# Ranking nanobody variants against a BrnT family toxin

Target, a BrnT family toxin from Betaproteobacteria: MKYEFDPVKNASNIIKHGLSLEDAQWLEWETAYILEDTRKAYPERRYQALGLIEERLHMLVFCMPDSQTIRVISLRKANRREVKIYAENS

Starting nanobody (VHH): EVQLVESGGGLVQPGGSLTLSCAASGFTLDGKFTAWYRQAPGKKRELVAGIILDAMTRYMDSVKGRFTISRDNAKNSVYLQMNSLRAEDTAVYYCATTISREWFSVKNEASYDLWGQGTLVTVSS

Predicted complex (target, then binder):
Amino acid sequence: MKYEFDPVKNASNIIKHGLSLEDAQWLEWETAYILEDTRKAYPERRYQALGLIEERLHMLVFCMPDSQTIRVISLRKANRREVKIYAENS
Amino acid sequence: EVQLVESGGGLVQPGGSLTLSCAASGFTLDGKFTAWYRQAPGKKRELVAGIILDAMTRYMDSVKGRFTISRDNAKNSVYLQMNSLRAEDTAVYYCATTISREWFSVKNEASYDLWGQGTLVTVSS
Repeated sequence: MKYEFDPVKNASNIIKHGLSLEDAQWLEWETAYILEDTRKAYPERRYQALGLIEERLHMLVFCMPDSQTIRVISLRKANRREVKIYAENS
Repeated sequence: EVQLVESGGGLVQPGGSLTLSCAASGFTLDGKFTAWYRQAPGKKRELVAGIILDAMTRYMDSVKGRFTISRDNAKNSVYLQMNSLRAEDTAVYYCATTISREWFSVKNEASYDLWGQGTLVTVSS
């Protein structure tokens, strides 16, 4: 699985959330909860993932340009509501 | 109207190979999270292999290196190639996917809301 991101979005993510988009590569997919992101009519299929990075729950927004590539759009620590969603589905 | 239909089960000797097929109708498997589960007599149903995010695969430890999950979008089907079969692989094998837009996890059996009826695999000499 290859990870990619826009350097401009990475800089913005670091300013907003204190996290590099590179960190998405360490997300535990096997225990992650995934939802298609239909909040807007995006030109491509986007996903939200609630998953652990170093035992801390994170929210990842991403798309898949092809079957072997994840394009990382944003990454942040999960908020209280998202922690509840993760706990209730676990 | 929407359904998954498994096929390819049967009797096979230890060390043999078998290919299971799961055909979807009424919806497309592309972009869905799809898995094979199995249930041996007297045991709980367990995840065997899954496809996450169109390409990411997950296997239970006891089948790694022996089983391969794949998807053919043109045929709207998922396959389980089973090699080096053992007696403990004897079970009913189920294909499962989610067609809802709910939060999904490959390890959470409740995330899968559409199941096939199963195909029996018997590994015996």

The site centres on the target strand from Tyr33 to Glu36 and nearby hydrophobic residues, including Leu50, Phe62, Met64 and Ile85. The target also presents charges, among them Glu30 on a helix and Arg45 in a loop.

Numbering is sequential along each chain and follows no antibody scheme. All structures and outcomes here are computational predictions, with no experimental measurements behind them. Each mutant is built on the running best, initially the starting nanobody.

## 1. Trp103Phe

Binder Trp103, in CDR3, rests against target Tyr33, Ile34, Leu35, Gln48, Leu50 and Ile85. With Trp103Phe in place, the binder is predicted to underperform the running best. No reliable pose emerges, but a smaller ring plausibly covers this broad, mostly hydrophobic patch less well. Trp103 stays.

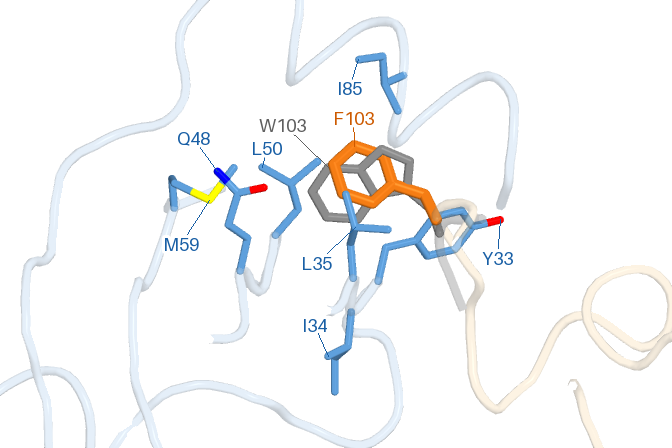
Trp103Phe, with the old side chain in gray, the new one in orange and target residues, including Tyr33, Leu35 and Leu50, in blue. Dashes in these pictures mark polar contacts in a single prediction; a bond that most other predictions lack is treated as absent in the text.

## 2. Gly31Lys and Ser111Asp

Binder Gly31 in CDR1 grazes target Arg45 and Tyr47, while Ser111 in CDR3 has no lasting target contact. The computed outcome for the pair is negative for binding, so neither is kept. The pose is uncertain. Lysine might be repelled by target Arg45, but its effect cannot be separated from the aspartate's.

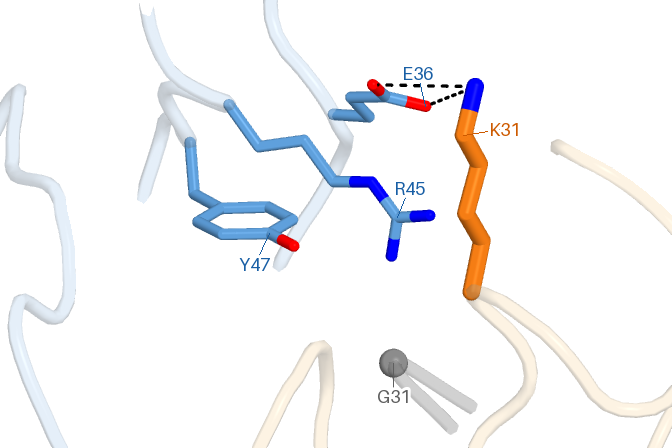
Gly31Lys with target Glu36, Arg45 and Tyr47.

## 3. Leu53Asp and Phe104Arg

Binder Leu53 in CDR2 sits against target Phe62 and Met64, and Phe104 in CDR3 shares a backbone-to-backbone hydrogen bond with target Ile34. The calculations indicate that the pair strongly disfavors complex formation, and it is dropped. There is no dependable pose to inspect. Placing a carboxylate against hydrophobic residues is probably costly, though the long, charged arginine could also contribute.

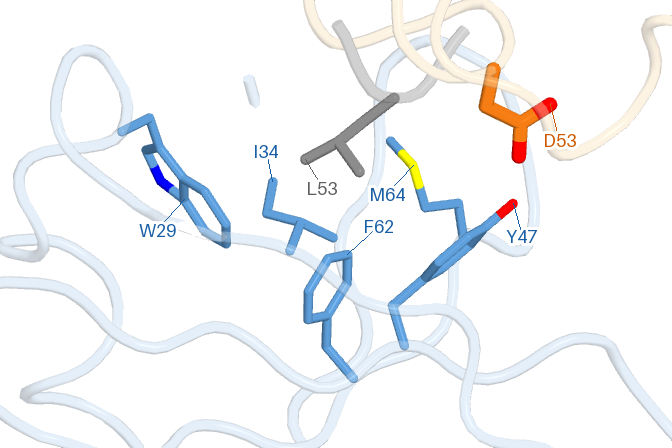
Leu53Asp with target Trp29, Ile34, Tyr47, Phe62 and Met64.

## 4. Phe104Tyr

This substitution adds a hydroxyl to binder Phe104, whose backbone pairs with target Ile34. With it in place, the modelled binder falls behind the running best, which stands. The complex is too uncertain to show why, although a larger side chain has no obvious way to help a backbone contact.

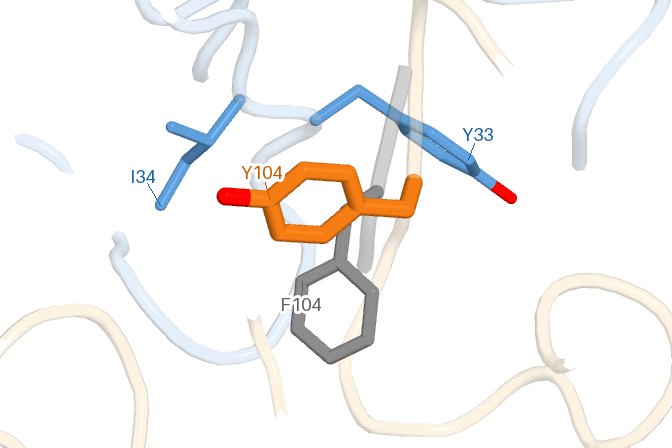
Phe104Tyr with target Tyr33 and Ile34.

## 5. Arg58Tyr

Binder Arg58, in CDR2, lies against target Glu30 and forms a salt bridge with it. The computed outcome for Arg58Tyr is positive for binding, making this the running best.

Tyr58 still leans on Glu30, and binder Lys107 now supplies a salt bridge to it. The likely benefit is that the ring provides packing while another residue takes over the charge pairing.

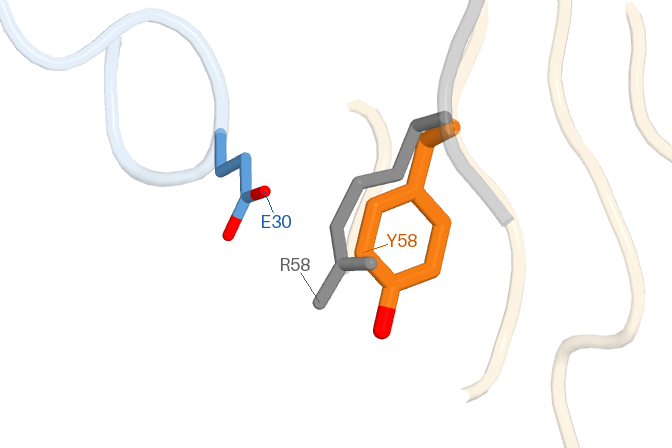
Arg58Tyr with target Glu30.

## 6. Trp103Phe with Tyr58 present

In the new running best, binder Trp103 still spans target Tyr33, Ile34, Leu35, Gln48, Leu50 and Ile85. The calculations indicate that Trp103Phe strongly disfavors complex formation here, so tryptophan remains.

Phenylalanine occupies the same patch but no longer reaches Ile34 or Gln48, and binder Met56 loses touch with target Met1. A single ring seems too small for this surface.

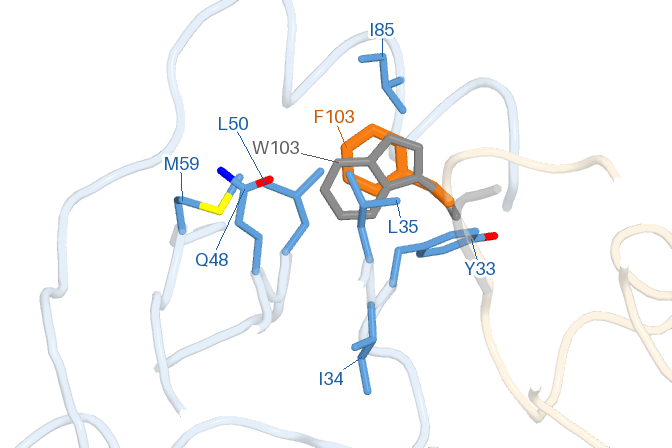
Trp103Phe among target residues including Tyr33, Ile34, Gln48 and Ile85.

## 7. Phe104Ala

This substitution trims binder Phe104, the backbone partner of target Ile34, to a methyl side chain. With alanine in place, the binder is predicted to outperform the running best by a wide margin, and it replaces it.

The backbone hydrogen bond survives, and binder Ile52 now meets target Trp29, although the salt bridge from binder Lys107 to target Glu30 is lost. Together with the tyrosine result, this suggests that a bulky ring here hinders the loop from settling against the strand.

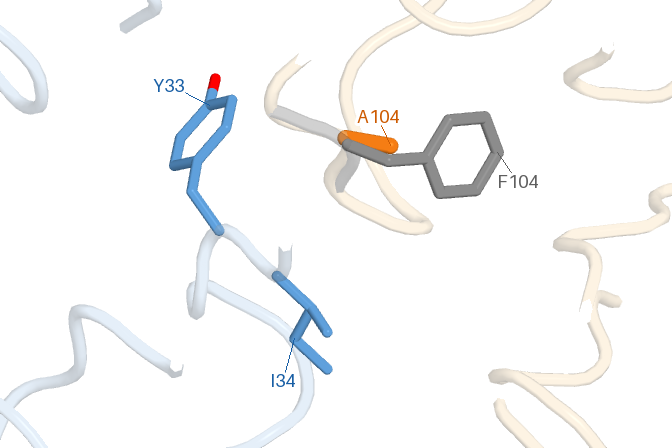
Phe104Ala with target Tyr33 and Ile34.

## 8. Ser105Leu

Binder Ser105, in CDR3, hydrogen-bonds to the backbone of target Ala32 and nestles against Tyr33. The computed outcome for Ser105Leu is strongly negative for binding, and serine stays. No trustworthy pose is available, but leucine has no hydroxyl to offer the target backbone and may be too large for the space.

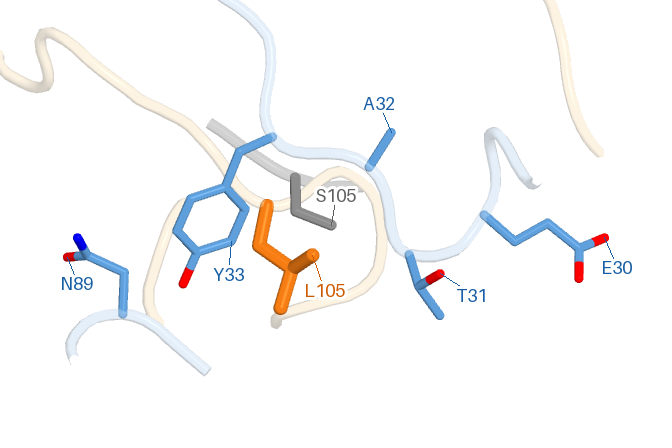
Ser105Leu with target Glu30, Thr31, Ala32, Tyr33 and Asn89.

## 9. Gly31Tyr and Ala55Gly

Binder Gly31 only brushes target Arg45 and Tyr47, and Ala55 in CDR2 has similarly faint contact with target Met1, Met64 and Ser67. The calculations indicate that the pair favors complex formation, and both substitutions carry forward.

Tyr31 rests on Arg45, while Gly55 just skims Ser67. New hydrogen bonds join binder Asp54 to target Tyr47 and binder Ser105 to the backbone of target Glu30, though binder Ile52 leaves target Trp29. Aromatic rings often pair well with arginine, and glycine may let CDR2 relax. Either or both could explain the gain.

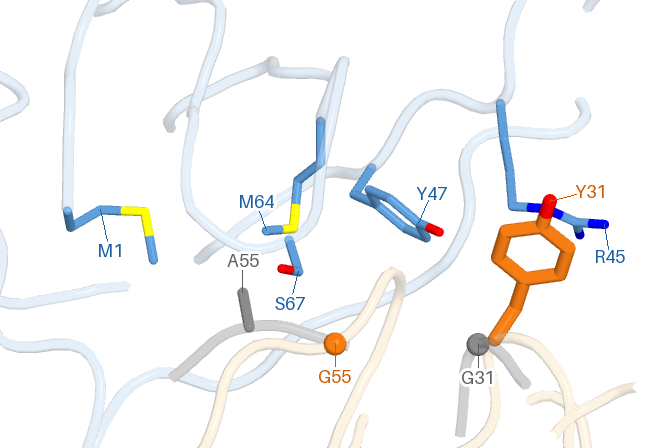
Gly31Tyr and Ala55Gly with target Met1, Arg45, Tyr47, Met64 and Ser67.

## 10. Ser105Val and Val106His

Binder Ser105 now hydrogen-bonds to the target backbone at Glu30 and Ala32 and touches Tyr33. Its CDR3 neighbour Val106 lies against target Glu30. With both replaced, the binder is predicted to fall far short of the running best, so neither substitution is kept.

The new residues retain the packing, but position 105 loses its hydrogen bonds, and binder Asn108 loses its own to target Tyr33 and the Asn89 backbone. A new salt bridge from binder Asp30 to target Arg45 apparently cannot compensate. The missing hydroxyl would fit the Ser105Leu result, although histidine may share the blame.

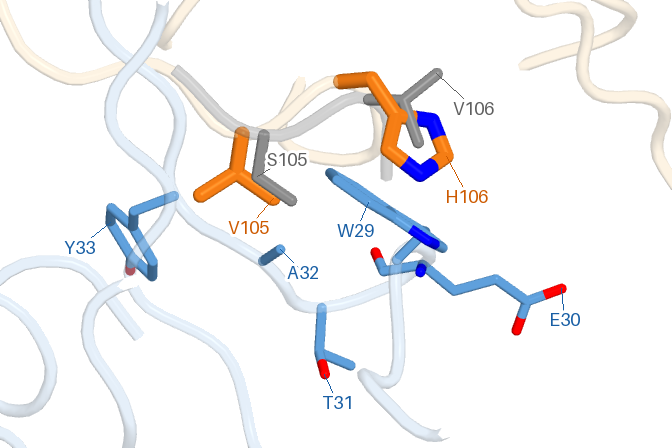
Ser105Val and Val106His with target Trp29 through Tyr33.

## 11. Tyr58Trp and Lys107Gly

At this stage binder Tyr58 contacts target Trp29 and Glu30, while Lys107 in CDR3 lies along Glu30 and again shows a salt bridge to it. The computed outcome for the pair is roughly flat for binding, leaving the running best unchanged.

Trp58 touches Glu30, Gly107 makes a backbone-to-backbone hydrogen bond with it, and binder Met56 gains contact with target Ile70. These gains may offset the losses, so the salt bridge looks replaceable in this combination.

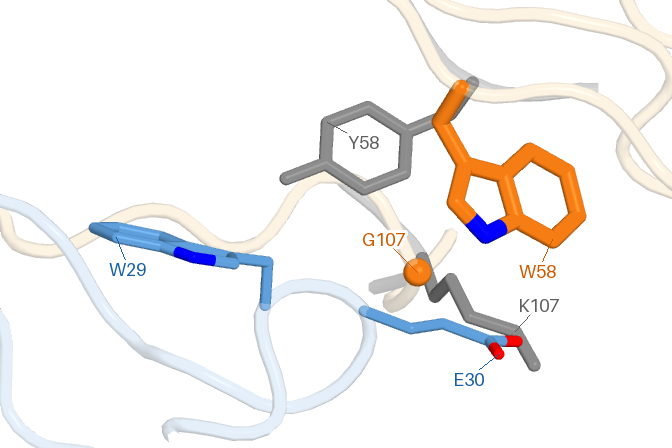
Tyr58Trp and Lys107Gly with target Trp29 and Glu30.

## 12. Glu102Arg

Binder Glu102, in CDR3, makes only glancing contact with target Ile34 and Leu35. The calculations indicate that Glu102Arg favors complex formation, and it joins the running best.

Arg102 touches the target just as lightly, but neighbouring Arg101 gains packing against target Leu35 and a hydrogen bond to the backbone of target Glu36. The benefit is probably indirect, perhaps through a shift in the loop or a better charge match with an acidic part of the target.

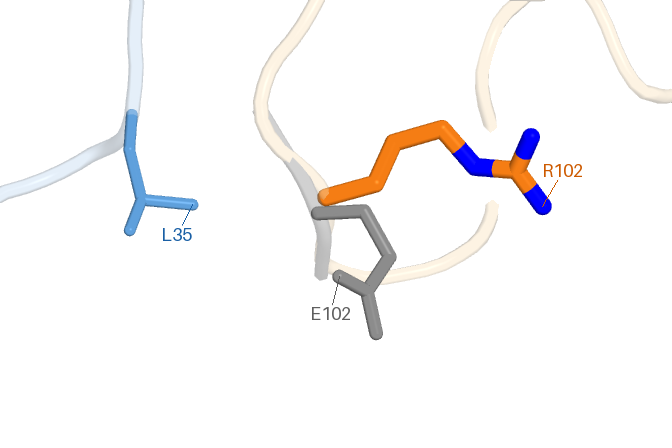
Glu102Arg with target Leu35.

## 13. Ala104Ser

Binder Ala104 engages target Ile34 through its backbone. With Ala104Ser in place, the modelled binder about matches the running best, and alanine is retained. Serine makes the same hydrogen bond, which suggests that small size matters more here than polarity.

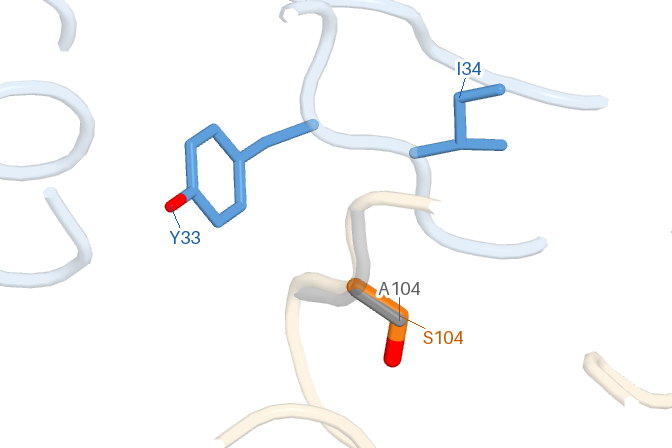
Ala104Ser with target Tyr33 and Ile34.

## 14. Tyr31Lys and Asp54Lys

Binder Tyr31 rests on target Arg45, while Asp54 in CDR2 hydrogen-bonds to target Tyr47 and touches Met64. The computed outcome for the two lysines is negative for binding, and both are dropped.

Lys31 still contacts Arg45 but brings a like charge close to it. Lys54 trades the Tyr47 bond for hydrogen bonds to the target backbone at Met64 and Pro65, and lies against Met64 and Asp66. Repulsion at position 31 would also fit mutant 2, but neither mutant isolates it.

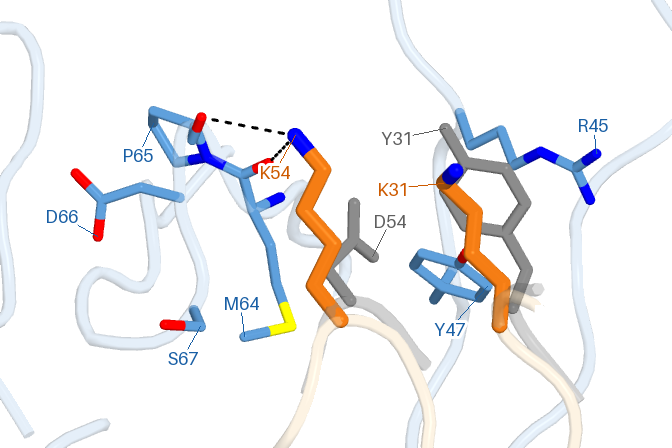
Tyr31Lys and Asp54Lys with target Arg45, Tyr47 and Met64 through Ser67.

## 15. Trp103Tyr

Binder Trp103 continues to cover target Tyr33, Ile34, Leu35, Gln48, Leu50 and Ile85. The calculations indicate that Trp103Tyr strongly disfavors complex formation, so it is not kept.

Tyrosine retains these contacts except for Gln48, a change that hardly explains so large a drop. As with phenylalanine, the likely problem is a poorer fit than the broad indole ring provides.

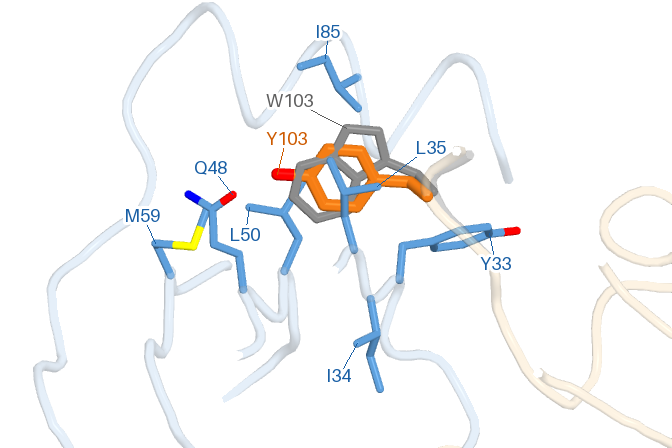
Trp103Tyr among target residues including Tyr33, Leu35, Gln48 and Leu50.

## 16. Phe33Leu

Binder Phe33, in CDR1, presses against target Ile34. With Phe33Leu in place, the binder is predicted to underperform the running best, and phenylalanine stays.

Leu33 makes no persistent target contact. The hydrogen bonds from binder Asp54 to target Tyr47 and from binder Ser105 to the target Glu30 backbone also disappear. The ring probably both reaches Ile34 and helps position the neighbouring loops.

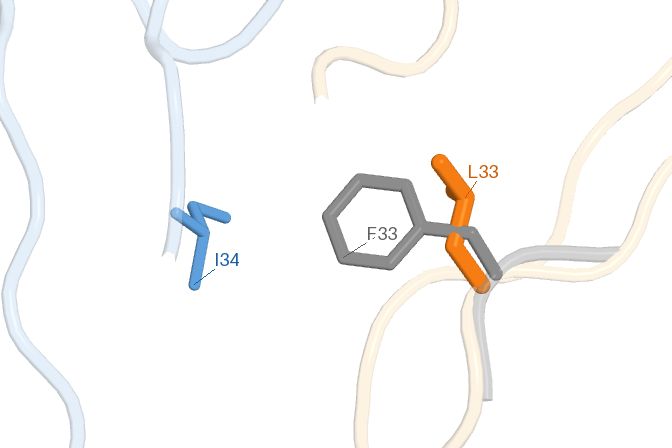
Phe33Leu with target Ile34.

## The best design and what this target wants

The overall best is mutant 12, which carries Gly31Tyr, Ala55Gly, Arg58Tyr, Glu102Arg and Phe104Ala. It is predicted to bind far better than the start, and its interface is modelled with confidence.

Final sequence: EVQLVESGGGLVQPGGSLTLSCAASGFTLDYKFTAWYRQAPGKKRELVAGIILDGMTYYMDSVKGRFTISRDNAKNSVYLQMNSLRAEDTAVYYCATTISRRWASVKNEASYDLWGQGTLVTVSS

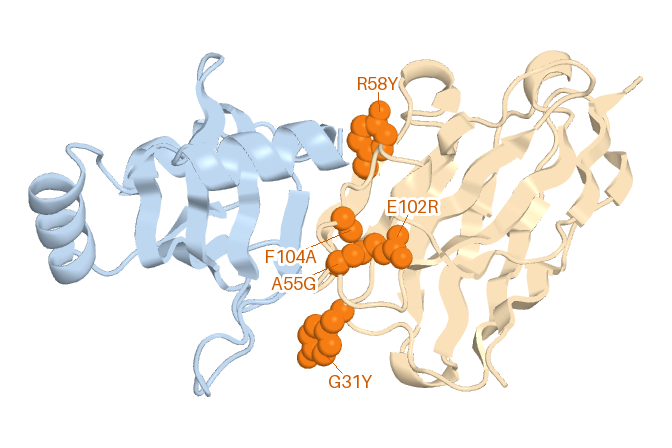
The final complex, with the target in pale blue, the binder in pale orange and side chains that differ from the start as orange spheres.

The predictions most clearly favor a CDR3 fitted closely to the target strand around Tyr33 and Ile34. That means tryptophan at binder position 103 to cover the hydrophobic patch, alanine or serine at 104 where the backbones pair, and serine at 105 to hydrogen-bond to the target backbone. Arginine is preferred to glutamate at 102. Binder Arg101 and Asn108 add hydrogen bonds, though neither is varied here.

Around that core, the predictions favor binder Phe33 against target Ile34 and binder Tyr58 against target Glu30. Binder Tyr31 and Gly55 are favored as a pair. Binder Leu53 and Met56 supply hydrophobic packing around target Met64, and binder Asp54 bonds to target Tyr47, although Met56 is untested and the other two change only in double mutants.

The predictions argue against smaller rings at binder position 103, bulky aromatics at 104, hydrophobic replacements at 105 and leucine at 33. More tentatively, because the evidence comes from paired substitutions, they also disfavor aspartate at 53 and lysine at 31 or 54.